Side-chain replacements in a minibinder against a PepSY domain-containing protein

The target is a PepSY domain-containing protein from Aquificaceae: MKVLVILLFASLSFAGSYHDCIRNAVAIERAIEVARDYVGKPFKVWIGQSKRTGECYWKVNGTEGYIILKAETGEIIKFYRNR

The starting binder: QLFSRNAEVLKVVRSGNRYVVFGKSRVNGEELYFVAKFRLRNGRLELFPDFLEQADPDFPPTVHIAETEEEGKRLLRELSEEIKQ

All structures and binding changes here are computational predictions, not experimental observations.

In trial 1, with phenylalanine in place of the binder's Leu2, proline for Ala55, isoleucine for Thr62 and tyrosine for His64, predicted binding improves. Phe2 keeps leucine's contacts with target Ile22 and Trp58 and also reaches target Ile47, plausibly filling this hydrophobic patch better. Pro55 rests against target His19 and Ile22, and Ile62 and Tyr64 still lie against target Lys44, though binder Glu53 loses its salt bridge to target Arg23. All four replacements carry forward as the parent sequence.

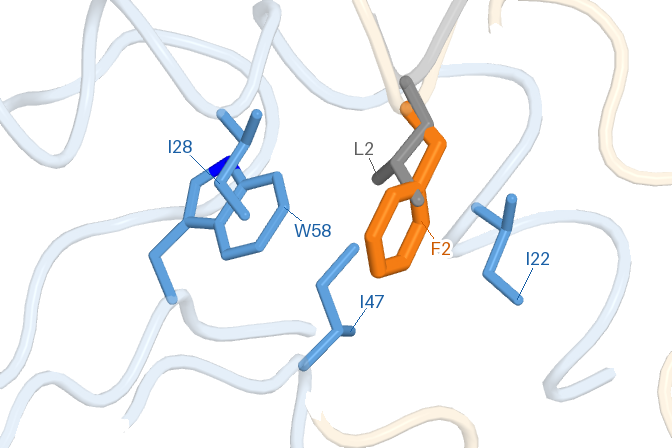
Phenylalanine (orange) in place of Leu2 (gray), with target Ile22, Ile28, Ile47 and Trp58 (blue). The close-ups each come from a single predicted structure, whose polar contacts are dashed; the text goes by what most predictions agree on, which may be fewer bonds.

Trial 2 puts histidine in place of Gln1, tyrosine for Phe2, arginine for Gln54 and valine for Pro60. Predicted binding is much weaker than for the parent sequence. His1 lacks the backbone hydrogen bonds to target Arg23 and Ala25, and Tyr2 trades target Ile47 for Ile28. Its hydroxyl may suit these nonpolar surroundings poorly.

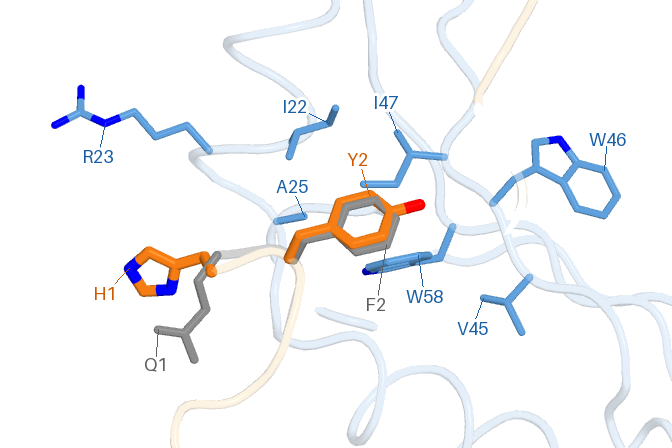
Tyrosine for Phe2 and histidine for Gln1, near target Ile22, Arg23, Ala25 and Trp58.

Trial 3 brings leucine in place of Asn28, aspartate for Glu30, threonine for Pro60 and glutamate for Tyr64. The predicted consequence is a large loss. Leu28 cannot keep asparagine's hydrogen bond to target Glu33. Thr60 gains hydrogen bonds to target Tyr18 and Ile47, but the binder shifts and its Phe2 leaves target Ile47 and Trp58, which may cost more.

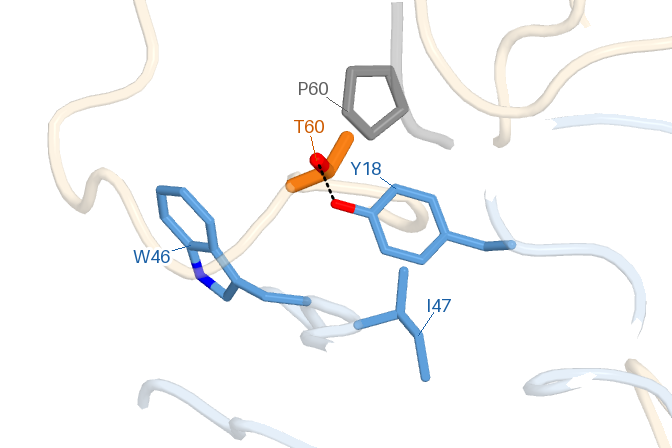
Threonine for Pro60 near target Tyr18, Trp46 and Ile47, with the old binder overlaid on the new pose.

The takeaway for trial 4, with glutamate in place of Ser4, alanine for Ser25, leucine for Gln54 and valine for Ile62, is that predicted binding deteriorates sharply. Both serines lose their hydrogen bonds to target Glu29, and the binder moves. Small hydroxyl groups probably suit that carboxylate, and Val62's added contact with target Trp46 does not compensate.

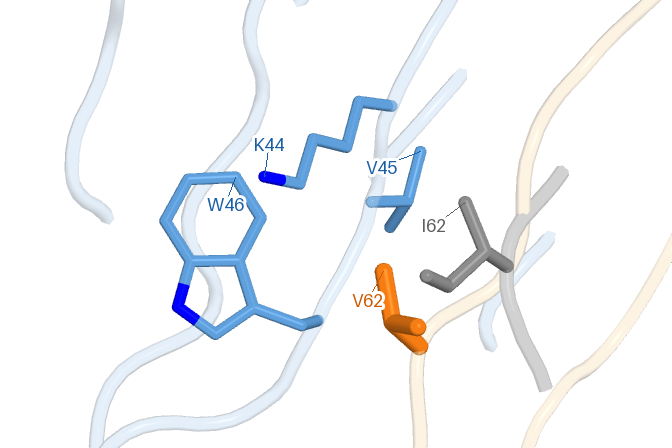
Valine for Ile62, beside target Lys44, Val45 and Trp46.

In trial 5, with aspartate in place of Ser25, tyrosine for Gln54 and arginine for Tyr64, predicted binding worsens greatly. No reliable complex emerges, so the new contacts are unknown. Judging from the parent, repulsion is possible: Asp25 would face target Glu29, and Arg64 target Lys44.

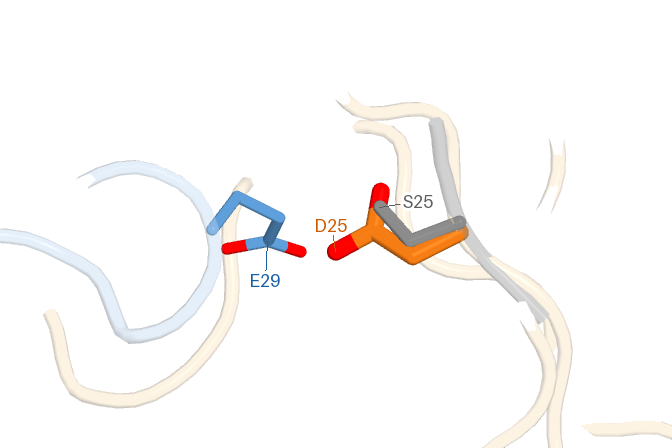
Aspartate for Ser25 near target Glu29, with the variant overlaid on the earlier pose.

Trial 6 has methionine in place of Asn28, phenylalanine for Pro57 and tryptophan for Val63. Predicted binding is weaker than for the parent sequence. Met28 gives up the hydrogen bond to target Glu33, and Trp63 finds no partners beyond valine's. The added bulk may drive the accompanying shift, which separates binder Leu32 from target Ile32.

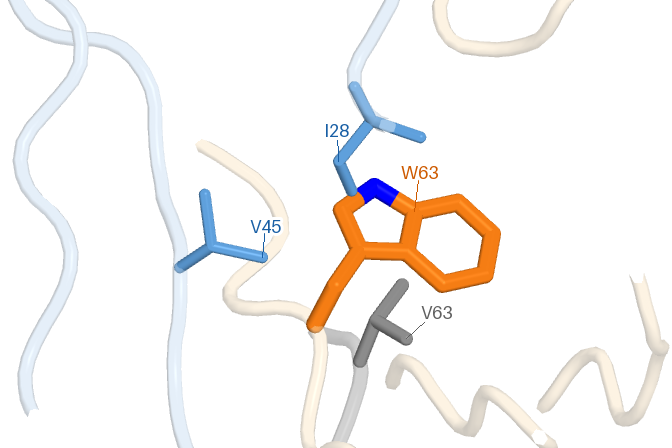
Tryptophan for Val63, beside target Ile28 and Val45.

Trial 7 introduces isoleucine in place of Phe2, aspartate for Ser25, threonine for Asn28 and isoleucine for Val63. The predicted result is a large loss. Ile2 does not reach target Ile47, and Asp25 sets a negative charge against target Glu29 where serine offered a hydrogen bond. Either could outweigh Thr28's new hydrogen bond to target Arg36.

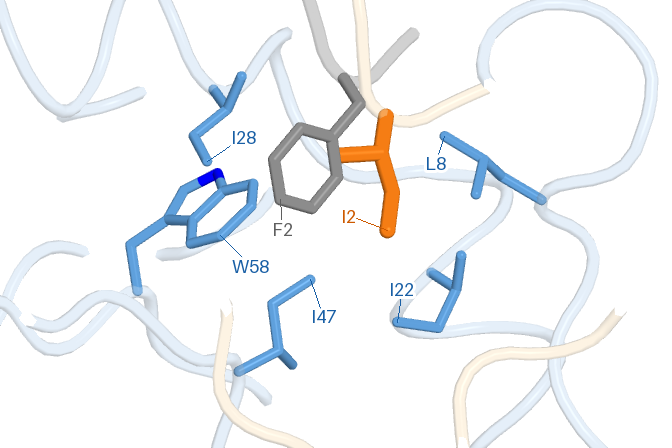
Isoleucine for Phe2, among target Ile22, Ile28, Ile47 and Trp58.

For trial 8, with glutamate in place of Asn28 and prolines for Gly43 and Phe48, the takeaway is that predicted binding improves. Glu28 loses the hydrogen bond to target Glu33 and sits near its like charge, but forms a salt bridge with target Arg36. Neither proline touches the target steadily, though both may stiffen binder loops, so the credit cannot be assigned. All three replacements join the parent sequence.

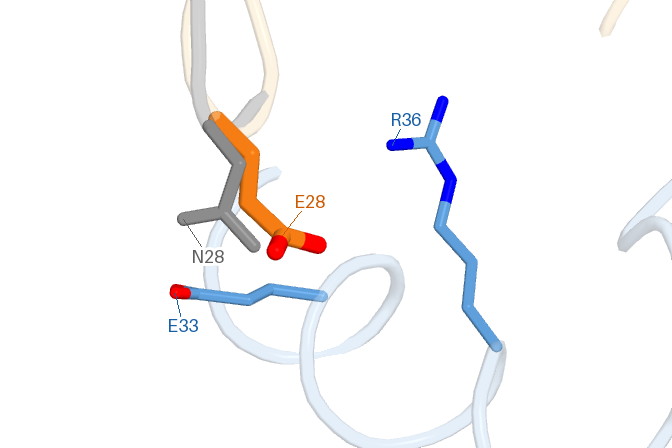
Glutamate for Asn28, with target Glu33 and Arg36.

In trial 9, with leucine in place of each of Phe2, Glu53 and Ile65, and valine for Leu52, predicted binding worsens. Leu65 retains isoleucine's contacts, whereas Leu2 packs only against target Trp58, giving up target Ile22, Ile28 and Ile47. An underfilled hydrophobic patch is a likely cause.

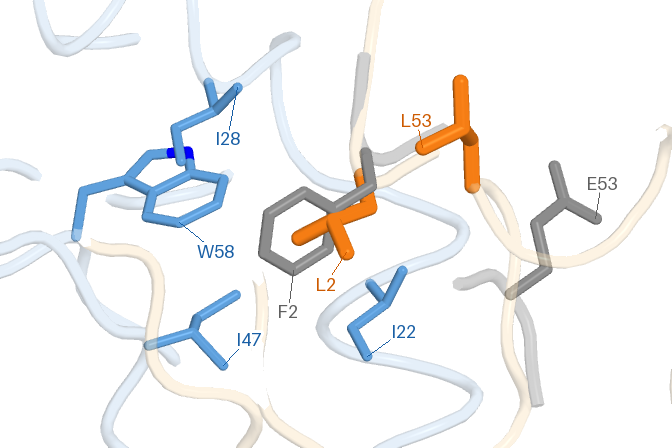
Leucines for Phe2 and Glu53, with target Ile22, Ile28, Ile47 and Trp58.

Trial 10 puts leucine in place of Glu30, serine for Pro61, valine for Ile62 and proline for Tyr64. Predicted binding is far weaker than for the parent sequence. Binder residues 60 and 61 no longer pack on target Tyr18, and Pro64 leaves target Lys44. Proline may also distort this binder strand, which pairs with the target's backbone.

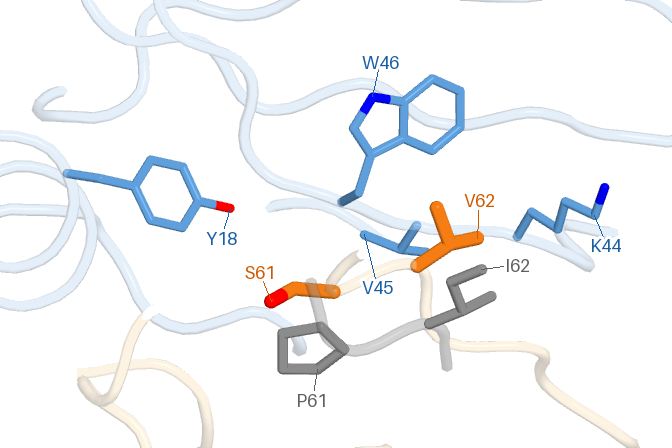
Valine for Ile62 and serine for Pro61, near target Tyr18, Lys44 and Trp46.

Trial 11 brings glutamate in place of Gln1, phenylalanines for Leu32 and Leu52, and leucine for Tyr64. The predicted consequence is a loss. Phe32 adds contact with target Glu29, but Glu1 drops a backbone hydrogen bond to target Ile22. Binder Glu28's salt bridge to target Arg36 also disappears, so the cost may arise partly away from the replacements.

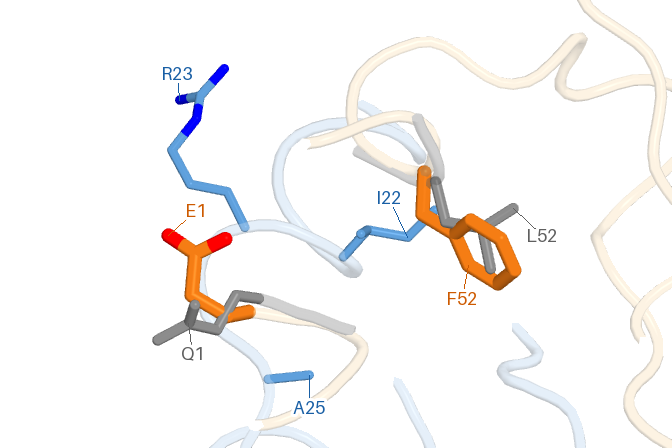
Glutamate for Gln1 and phenylalanine for Leu52, near target Ile22, Arg23 and Ala25.

The takeaway for trial 12, with glutamine in place of both Ser25 and Pro57, serine for Glu53 and phenylalanine for Tyr64, is that predicted binding deteriorates. Gln25 still hydrogen-bonds to target Glu29, but binder Val27 and Leu32 lose packing along that target helix, perhaps displaced by the longer side chain. Gln57 also loses proline's contact with target Tyr18.

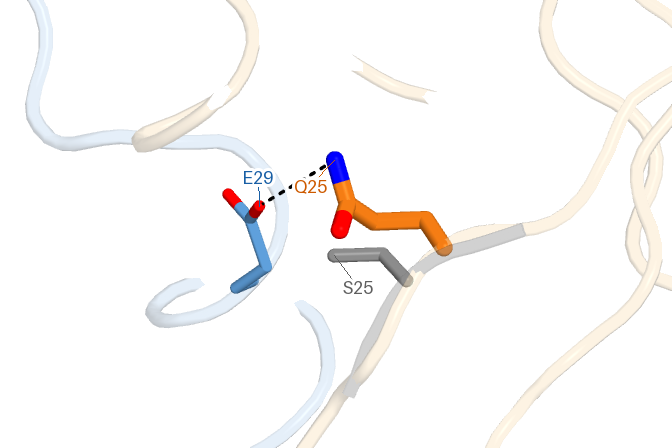
Glutamine for Ser25, beside target Glu29.

In trial 13, with valine in place of Phe3, asparagine for Glu53 and threonine for Pro55, predicted binding worsens. Val3 falls short of target Ile28, and Thr55 keeps the backbone hydrogen bond to target His19 but not the packing on target Ile22. Both rings seem useful for covering nonpolar surface.

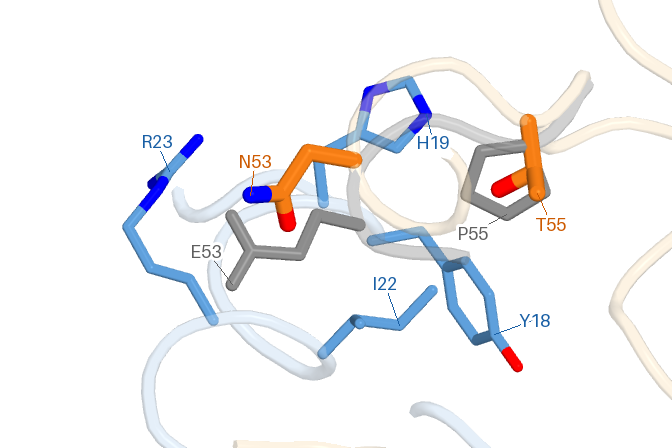
Threonine for Pro55 and asparagine for Glu53, near target His19, Ile22 and Arg23.

Trial 14 has leucine in place of Phe2, glutamates for Ser4 and Pro57, and isoleucine for Lys73. Predicted binding is weaker than for the parent sequence. Leu2 again misses target Ile28 and Ile47, while Glu4 exchanges serine's side-chain hydrogen bond to target Glu29 for probable repulsion. Ile73 lies off the interface.

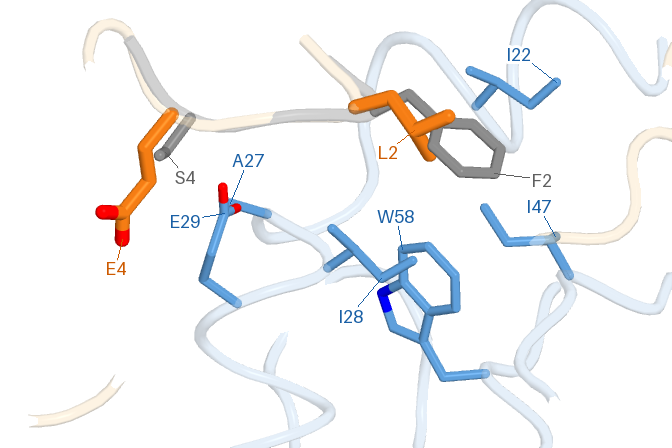
Leucine for Phe2 and glutamate for Ser4, with target Ile22, Glu29, Ile47 and Trp58.

Trial 15 introduces tyrosine in place of Ser25, aspartate for Glu28, methionine for Leu52 and phenylalanine for Ile65. The predicted result is little difference. The chemistry is largely conserved: Tyr25 hydrogen-bonds to target Glu29, Asp28 pairs with target Arg36, and Phe65 covers target Ile32 and Val45. New packing on target Ile28 may offset binder Val27's lost contacts. The parent sequence stays.

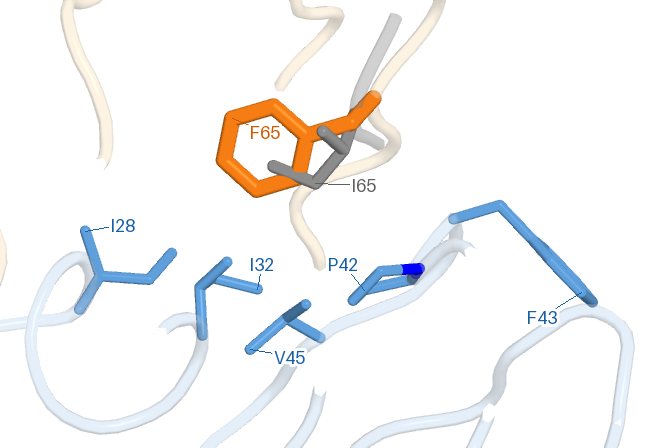
Phenylalanine for Ile65, among target Ile28, Ile32, Phe43 and Val45.

For trial 16, with aspartates in place of Glu28 and Ile65 and leucine for Glu67, the takeaway is that predicted binding deteriorates severely. The complex cannot be modelled with confidence. Since Asp28 was tolerated in trial 15, suspicion falls on the others: Asp65 would bury a charge against target Ile32, Phe43 and Val45, and Leu67 cannot form a salt bridge with target Lys41.

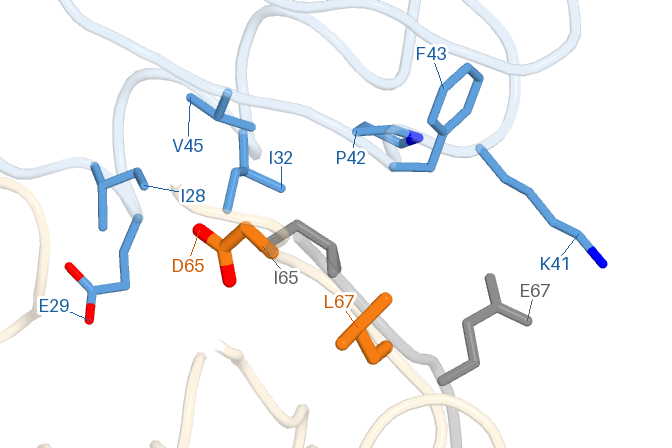
Aspartate for Ile65 and leucine for Glu67, overlaid on the earlier pose near target Ile32, Lys41, Phe43 and Val45.

In trial 17, with tyrosines in place of Phe3 and Glu28 and histidine for Leu52, predicted binding worsens markedly. Tyr3 leaves target Ile28, and binder Gln1 and Phe2 lose backbone hydrogen bonds, suggesting a loosened N-terminus. Tyr28 hydrogen-bonds to target Glu33 but forfeits the salt bridge to target Arg36.

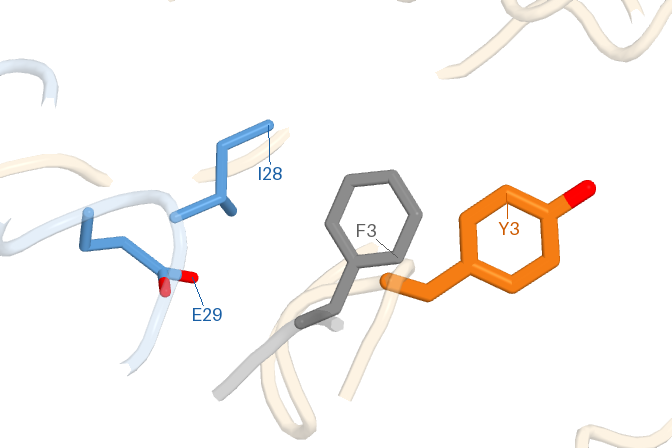
Tyrosine for Phe3, near target Ile28 and Glu29.

Trial 18 puts leucine in place of Gln1, isoleucines for Pro57 and Glu67, and proline for Ile65. Predicted binding is much weaker than for the parent sequence. Proline has no backbone NH, which probably explains the lost hydrogen bonding to target Phe43. Leu1 also loses its backbone hydrogen bonds, and Ile67 the salt bridge to target Lys41.

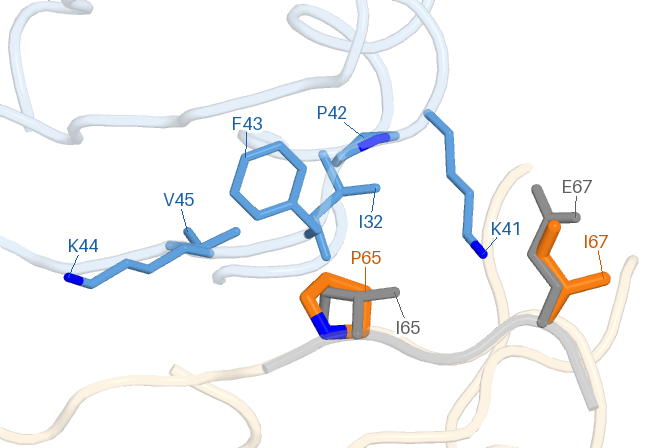
Proline for Ile65 and isoleucine for Glu67, near target Lys41, Phe43 and Val45.

Trial 19 brings tyrosine in place of Phe2, leucines for Pro61 and Tyr64, and threonine for Val63. The predicted consequence is a large loss. Binder residues 60 and 61 leave target Tyr18. Tyr2 and Thr63 keep their predecessors' partners, so contacts reveal little there, but each may bury a hydroxyl near target Ile28.

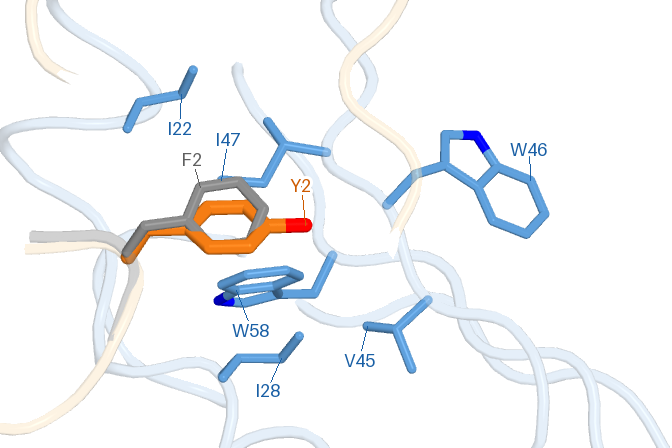
Tyrosine for Phe2, among target Ile22, Ile28, Ile47 and Trp58.

The best design combines the replacements of trials 1 and 8 and is predicted to bind far better than the starting binder: QFFSRNAEVLKVVRSGNRYVVFGKSRVEGEELYFVAKFRLRNPRLELPPDFLEQPDPDFPPIVYIAETEEEGKRLLRELSEEIKQ

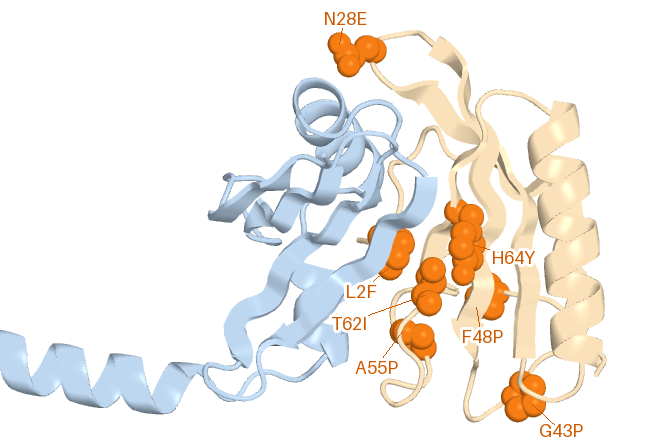
The whole final complex, target pale blue and binder pale orange, with side chains that differ from the start as orange spheres.

Because replacements came in groups, preferences at single positions remain inferences. The predictions favor phenylalanine at binder position 2, against target Ile22, Ile28, Ile47 and Trp58, and another at position 3, against target Ile28. They favor backbone pairing from binder positions 63 and 65 to target Val45 and Phe43, with valine at 63, isoleucine or perhaps phenylalanine at 65, and tyrosine at 64 over target Lys44. Prolines at binder positions 55, 57, 60 and 61 suit the surface around target Tyr18, His19 and Ile22.

Around this core, the predictions favor hydroxyl groups at binder positions 4 and 25 for target Glu29, and acidic side chains at 28 and 67 for target Arg36 and Lys41. They disfavor negative charge facing target Glu29, polar groups on the hydrophobic patches, aliphatic side chains at binder position 2, and proline in the binder's pairing strand.